Q: The target is a flavodoxin family protein from Bacillota.

Target sequence: MKTMIVREYNTVMLPDSYLLDLNTHQIKGCCGCWTCWWKTPGRCIHHDLDCFYHHYITAEKVTFYLTVSQGFISANLKTLFDRMIPLFLPYTNYGSGESMHDPRYERYPDIEIYYQDTFFNTAEKQIFEDYLQRTFYQFHSKTIHLTGETPGVRS

Starting minibinder: YDRRLYEEIVERASKQPGMSEEVARRKLDLVLSRAGASNELLEFILEALRNGRHIFNFHFFFF

Computed backbone of the complex, before any changes:
Amino acid sequence: MKTMIVREYNTVMLPDSYLLDLNTHQIKGCCGCWTCWWKTPGRCIHHDLDCFYHHYITAEKVTFYLTVSQGFISANLKTLFDRMIPLFLPYTNYGSGESMHDPRYERYPDIEIYYQDTFFNTAEKQIFEDYLQRTFYQFHSKTIHLTGETPGVRS
Amino acid sequence: YDRRLYEEIVERASKQPGMSEEVARRKLDLVLSRAGASNELLEFILEALRNGRHIFNFHFFFF
């Protein structure tokens, strides 16, 4: 099973998993140039994520280990999400009942998310989880499973 | 860039679900400010619209 890990904190690594560590890998922000859509389809001008794109699209599952930053996703994760556009086409359709970009590839990985549950507010937690569910649904993932982990309470 | 290409894009894009001329202009202006205003980019966008494809009508948050 080909797997990939994206993490914001240290975790036990699985054998043969590609790792993207958001604390150490510097990701340039998307500049909105559309180059990956029209000049070099599927390829970003920054190249700092070329290995990530390859491993993401070939993985059967991608596992995220996320922190909560001031009640929501981190700035680094948001930057990664903005940089996901080379994996899709610029064209949209309403086939699912909402506007989604057409896929560039035949399949996309299943998504598993672990996050350090530091929420004090159940409504904020629900907003965070709903956002992630919708994001990966828009990224054409069929299975999206989230697990909040309570820091220091469960071992 | 050729303003006639710009205006045809706005007209065609405004007919997409959830779009208007006002929204289409704002989205197109943002794209041109970021990607560079060129006839080649305008022709890419216009070809998609002329072939009945939807463009700009998306929920991605990075534009």

A: All structures and binding outcomes here come from computed models of the complex, not from measurement.

Q: What happens with alanine in place of the binder's Arg53 and tryptophan in place of its Phe60?

A: Predicted binding is weaker. Arg53 originally rests against the target's Tyr91, and Phe60 against its Phe88, His101 and Phe139. The variant cannot be placed reliably. Alanine may lose reach, or tryptophan may crowd an aromatic site, but the effects cannot be separated.

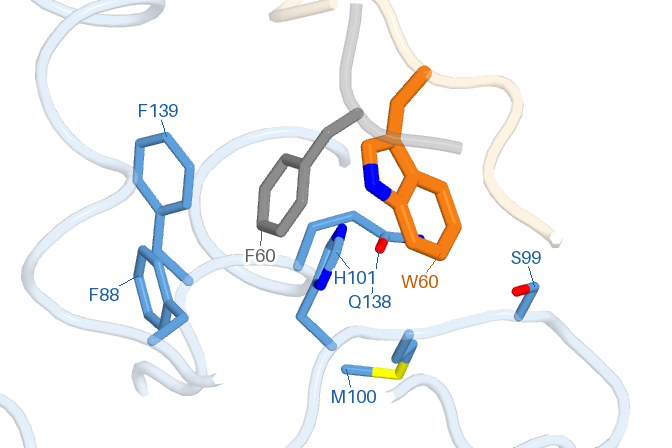
Tryptophan in place of Phe60 near the target's Phe88, His101 and Phe139, with the old side chain gray, the new orange and target residues blue. Only one of the repeated predictions is pictured each time, with dashes for its possible hydrogen bonds; the text goes by what most predictions agree on, which may be fewer bonds.

Q: And threonine in place of Leu41, with tyrosine in place of Phe61?

A: This ranks far worse. In the starting design, Leu41 in helix 3 meets the target's Trp38, while Phe61 only grazes its Lys78, Asp82 and Phe139. The variant's position is uncertain. Small, polar threonine probably covers tryptophan poorly, though tyrosine may share the blame.

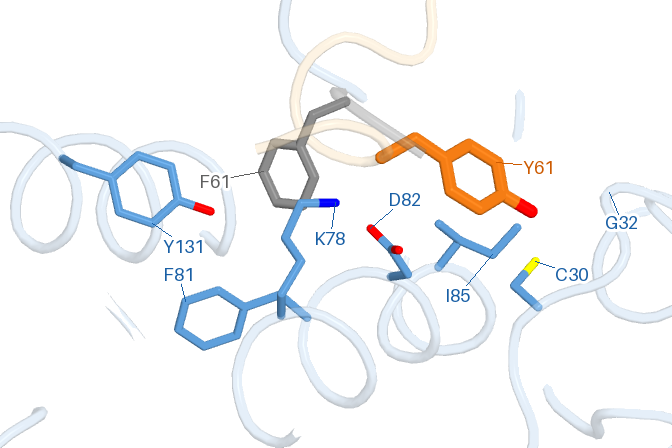
Tyrosine in place of Phe61, near the target's Lys78, Asp82 and Ile85.

Q: What about phenylalanine in place of Leu41?

A: It is predicted to be helpful and becomes the running best. Where leucine reaches only the target's Trp38, phenylalanine reaches Trp34 too, suggesting that a broad ring suits these two tryptophans. The binder's Ala35 also gains contact with Trp34, while Ile45 loses it and Phe44 leaves the target's Pro90.

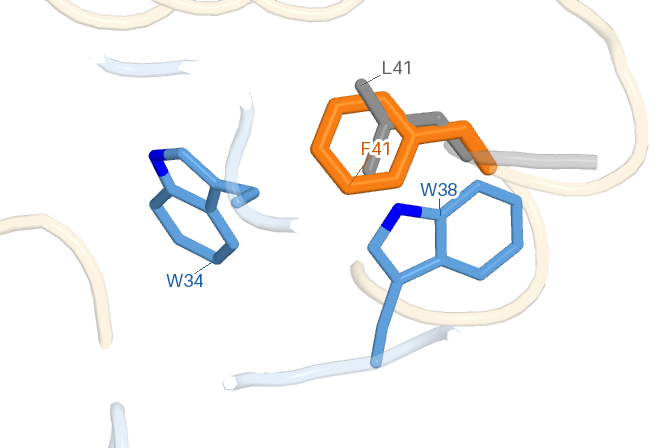
Phenylalanine in place of Leu41, beside the target's Trp34 and Trp38.

Q: Isoleucine in place of Phe44?

A: The calculation strongly disfavors it. Phe44, also in helix 3, lies against the target's Trp34 and Trp38; with isoleucine, no dependable arrangement emerges. Greasiness alone seems insufficient, as a short, branched chain lacks the ring's flat face.

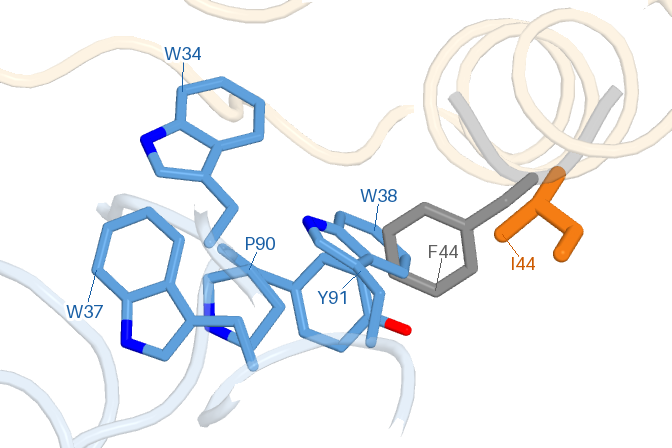
Isoleucine in place of Phe44, near the target's Trp34, Trp37 and Trp38.

Q: Tryptophan in place of the binder's Arg34?

A: Binding is less likely, by the model. Either side chain touches the target's Gly32 from helix 2, so the added bulk finds no new partner. Elsewhere, the binder's His59 gains a backbone hydrogen bond to the target's His101, and Phe56 loses contact with the target's Trp34.

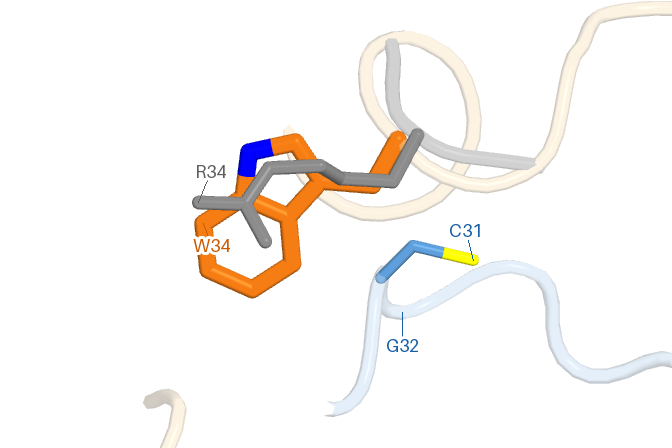
Tryptophan in place of Arg34, by the target's Cys31 and Gly32.

Q: Isoleucine in place of Phe58?

A: It is predicted to be harmless but no help, so the running best stands. This loop phenylalanine only brushes the target's Trp34, Trp37, Ser99 and His101, and isoleucine makes no lasting contact. There is apparently little to lose here.

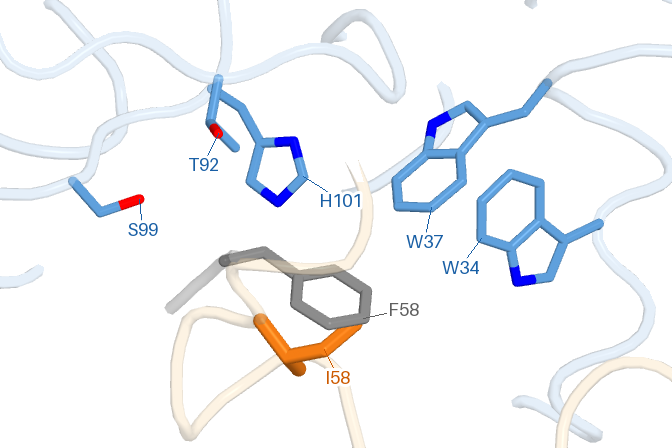
Isoleucine in place of Phe58, near the target's Trp34, Trp37 and His101.

Q: Tyrosine in place of Phe44?

A: Predicted binding is stronger, and tyrosine joins Phe41 in the running best. The ring stays against the target's Trp34 and Trp38, and a hydrogen bond forms to the backbone of its Trp37, plausibly anchoring the helix through the new hydroxyl. The binder's Glu40 also gains a salt bridge with the target's Lys39, and Phe61 takes over from Phe62 against the target's Ile85.

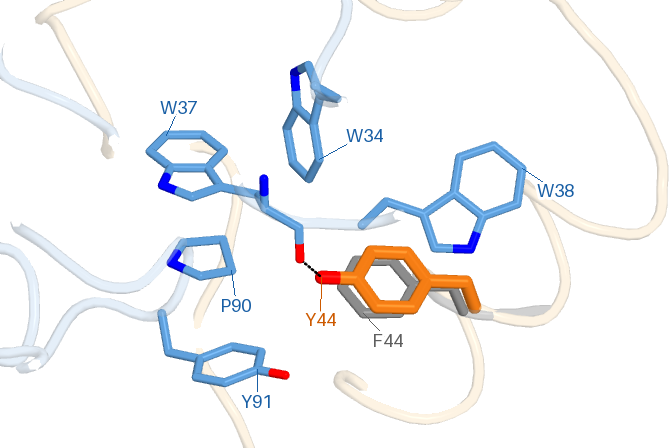
Tyrosine in place of Phe44, with the target's Trp34, Trp37 and Trp38.

Q: Isoleucine in place of Pro17, plus leucine in place of Phe58?

A: The pair ranks worse. In the running best, the loop residue Pro17 touches the target's Tyr94, and Phe58 now leans on its Trp37 and His101. Neither replacement holds a contact, and Glu40 loses its salt bridge. The binder's Ile55 newly reaches the target's Pro90 and Tyr91, apparently without compensating.

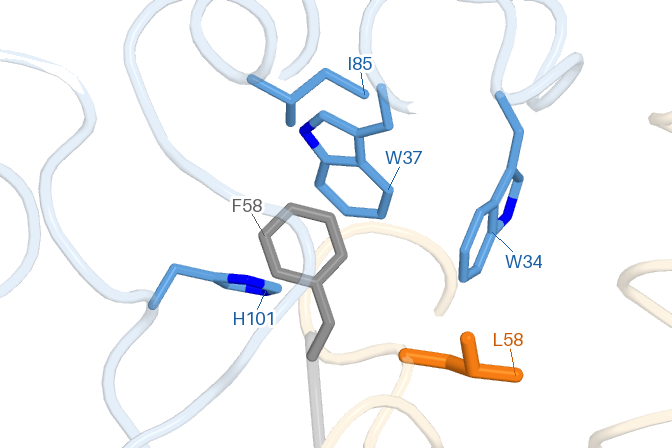
Leucine in place of Phe58, near the target's Trp37 and His101.

Q: And leucine in place of Pro17, with histidine in place of Phe58?

A: This too is predicted to be harmful. Both positions again lose their contacts, and the same salt bridge goes. Proline's compact ring may suit the target's Tyr94, but position 17 never changes alone, so its share is unclear.

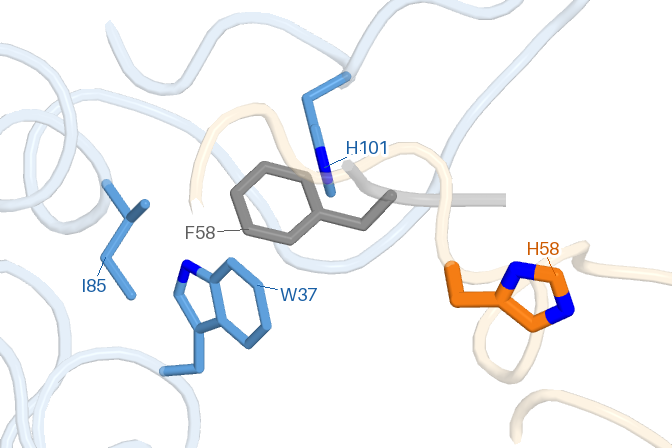
Histidine in place of Phe58, near the target's Trp37, Ile85 and His101.

Q: Valine in place of both Phe41 and Ala48?

A: Predicted binding is much weaker. Phe41 spans the target's Trp34 and Trp38, and Ala48 sits against its Tyr91; the variant has no trustworthy placement. Valine could leave a gap at 41, crowd 48, or both.

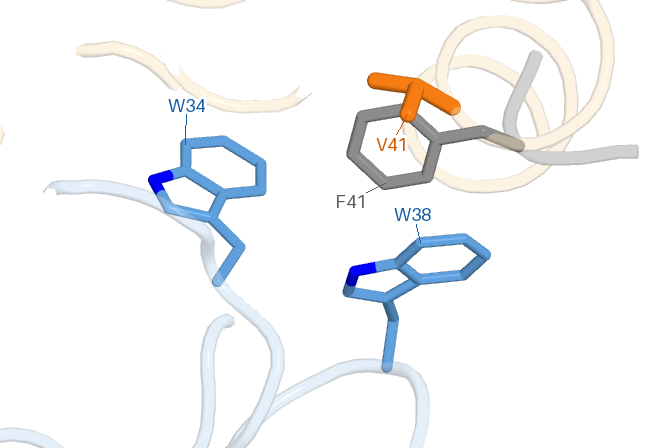
Valine in place of Phe41, beside the target's Trp34 and Trp38.

Q: Glycine in place of Phe41, and histidine in place of Arg53?

A: The variant ranks far worse, and the model cannot settle where it sits. Glycine removes the ring that meets the target's tryptophans and tends to loosen helices. Histidine, shorter and mostly neutral, is a poor substitute for an arginine that touches the target's Tyr91 and forms a salt bridge with its Asp102. Either could be responsible.

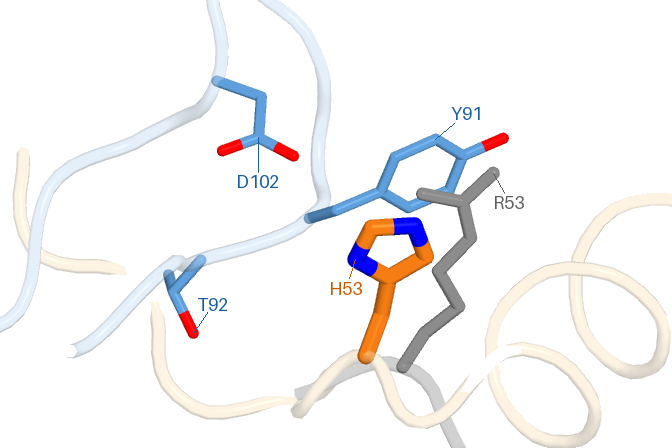
Histidine in place of Arg53, near the target's Tyr91 and Asp102.

Q: Glutamate in place of Arg3, and phenylalanine in place of Tyr44?

A: The calculation disfavors this. Position 3, in helix 1, has no lasting target contact either way. Phenylalanine keeps both tryptophan contacts but loses the hydrogen bond to the target's Trp37, and Glu40's salt bridge disappears. That fits the hydroxyl mattering, although the charge reversal may contribute.

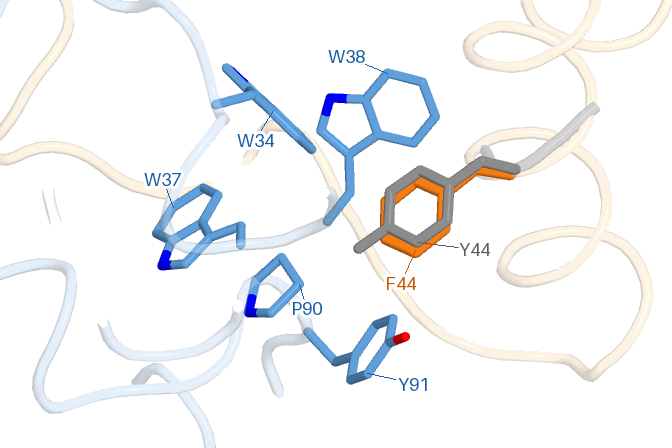
Phenylalanine in place of Tyr44, with the target's Trp34, Trp37 and Trp38.

Q: Asparagine in place of His54?

A: Predicted binding is about the same, and the running best stays. Both loop residues bond backbone to backbone with the target's Thr92, which needs no particular side chain. The binder gains hydrogen bonds to the target's Tyr94 and Lys78 but loses Arg53's salt bridge.

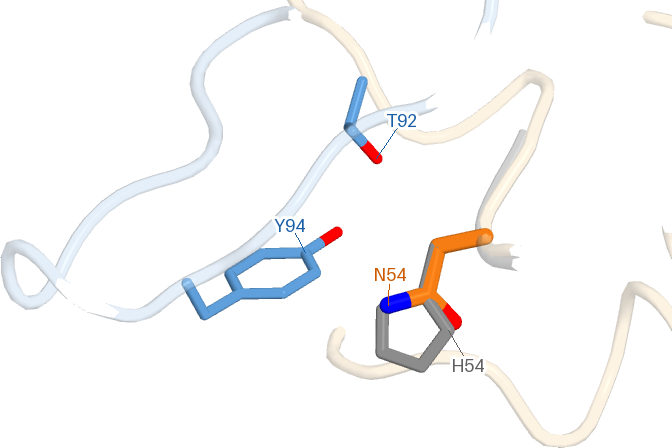
Asparagine in place of His54, by the target's Thr92 and Tyr94.

Q: What about tryptophan in place of Arg34, now with Tyr44 present?

A: Again it ranks worse. Like arginine, it touches only the target's Gly32. The binder's His54 and Asn57 gain contacts with the target's Tyr94, while Arg53's salt bridge goes. The local contacts do not explain the penalty.

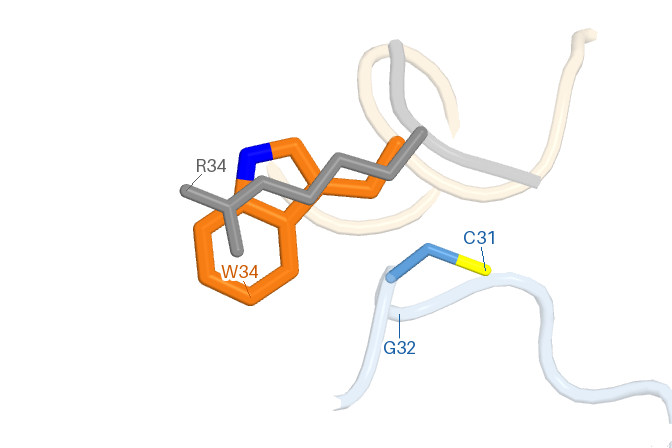
Tryptophan in place of Arg34, next to the target's Cys31 and Gly32.

Q: Asparagine in place of His54, together with leucine in place of Phe56?

A: Predicted binding is much stronger, and both mutations enter the running best. Asn54 keeps the backbone pairing with the target's Thr92 and adds another hydrogen bond to it. Phe56 touches the target's Trp34, whereas leucine has no steady partner. The binder's Ile55 gains the target's Pro90 and Tyr91, and Asn57 bonds to its Tyr94, while Ala48's contact and Arg53's salt bridge are lost.

Since Asn54 alone is neutral, leucine appears to matter, by itself or in combination, perhaps by letting the loop settle. The gains at Ile55 and Asn57 also occur in poorer variants, so they cannot be the whole explanation.

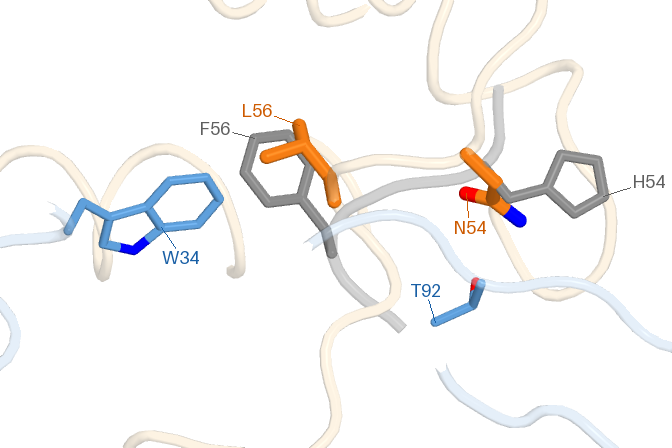
Asparagine in place of His54 and leucine in place of Phe56, near the target's Trp34 and Thr92.

Q: Glutamine in place of Phe41, and valine in place of Ile55?

A: The variant is far less likely to bind, by the model, and lacks a reliable position. Polar glutamine replaces the ring against the target's Trp34 and Trp38, and valine shortens a side chain touching its Trp34, Pro90 and Tyr91. Both plausibly erode hydrophobic contact.

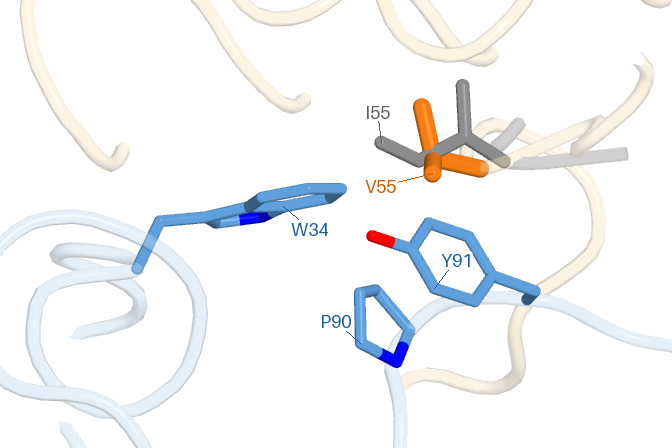
Valine in place of Ile55, laid onto the earlier design's pose near the target's Trp34, Pro90 and Tyr91.

Q: Which design is best overall?

A: The one with Phe41, Tyr44, Asn54 and Leu56, which ranks far better than the start and has a confidently predicted interface.

Its sequence: YDRRLYEEIVERASKQPGMSEEVARRKLDLVLSRAGASNEFLEYILEALRNGRNILNFHFFFF

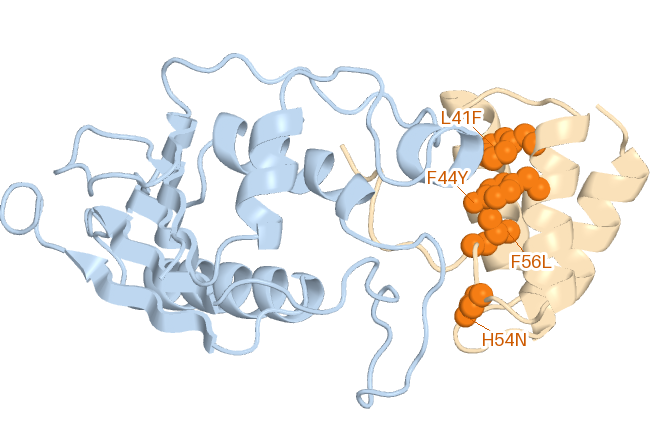
The whole final complex, with the target pale blue, the binder pale orange and side chains that differ from the start as orange spheres.

Q: What does this target want from a binder?

A: The predictions favor aromatic rings against the target's Trp34 and Trp38: phenylalanine at binder position 41, and tyrosine at 44, which also bonds to the backbone of the target's Trp37. In the binder's loop, they favor Asn54, bonded to the target's Thr92, combined with leucine at 56.

The best model also has hydrophobic Ile55 against the target's Pro90 and Tyr91, polar Asn57 and His59 bonding to its Ser99, and aromatic Phe60 and Phe61 against its Trp37 and Ile85, though none of these is tested alone.

The calculation disfavors isoleucine at binder position 44 and tryptophan at 34. Variants that put small or polar residues at 41, or replace Pro17 or Arg53, also rank worse, but always carry a second mutation.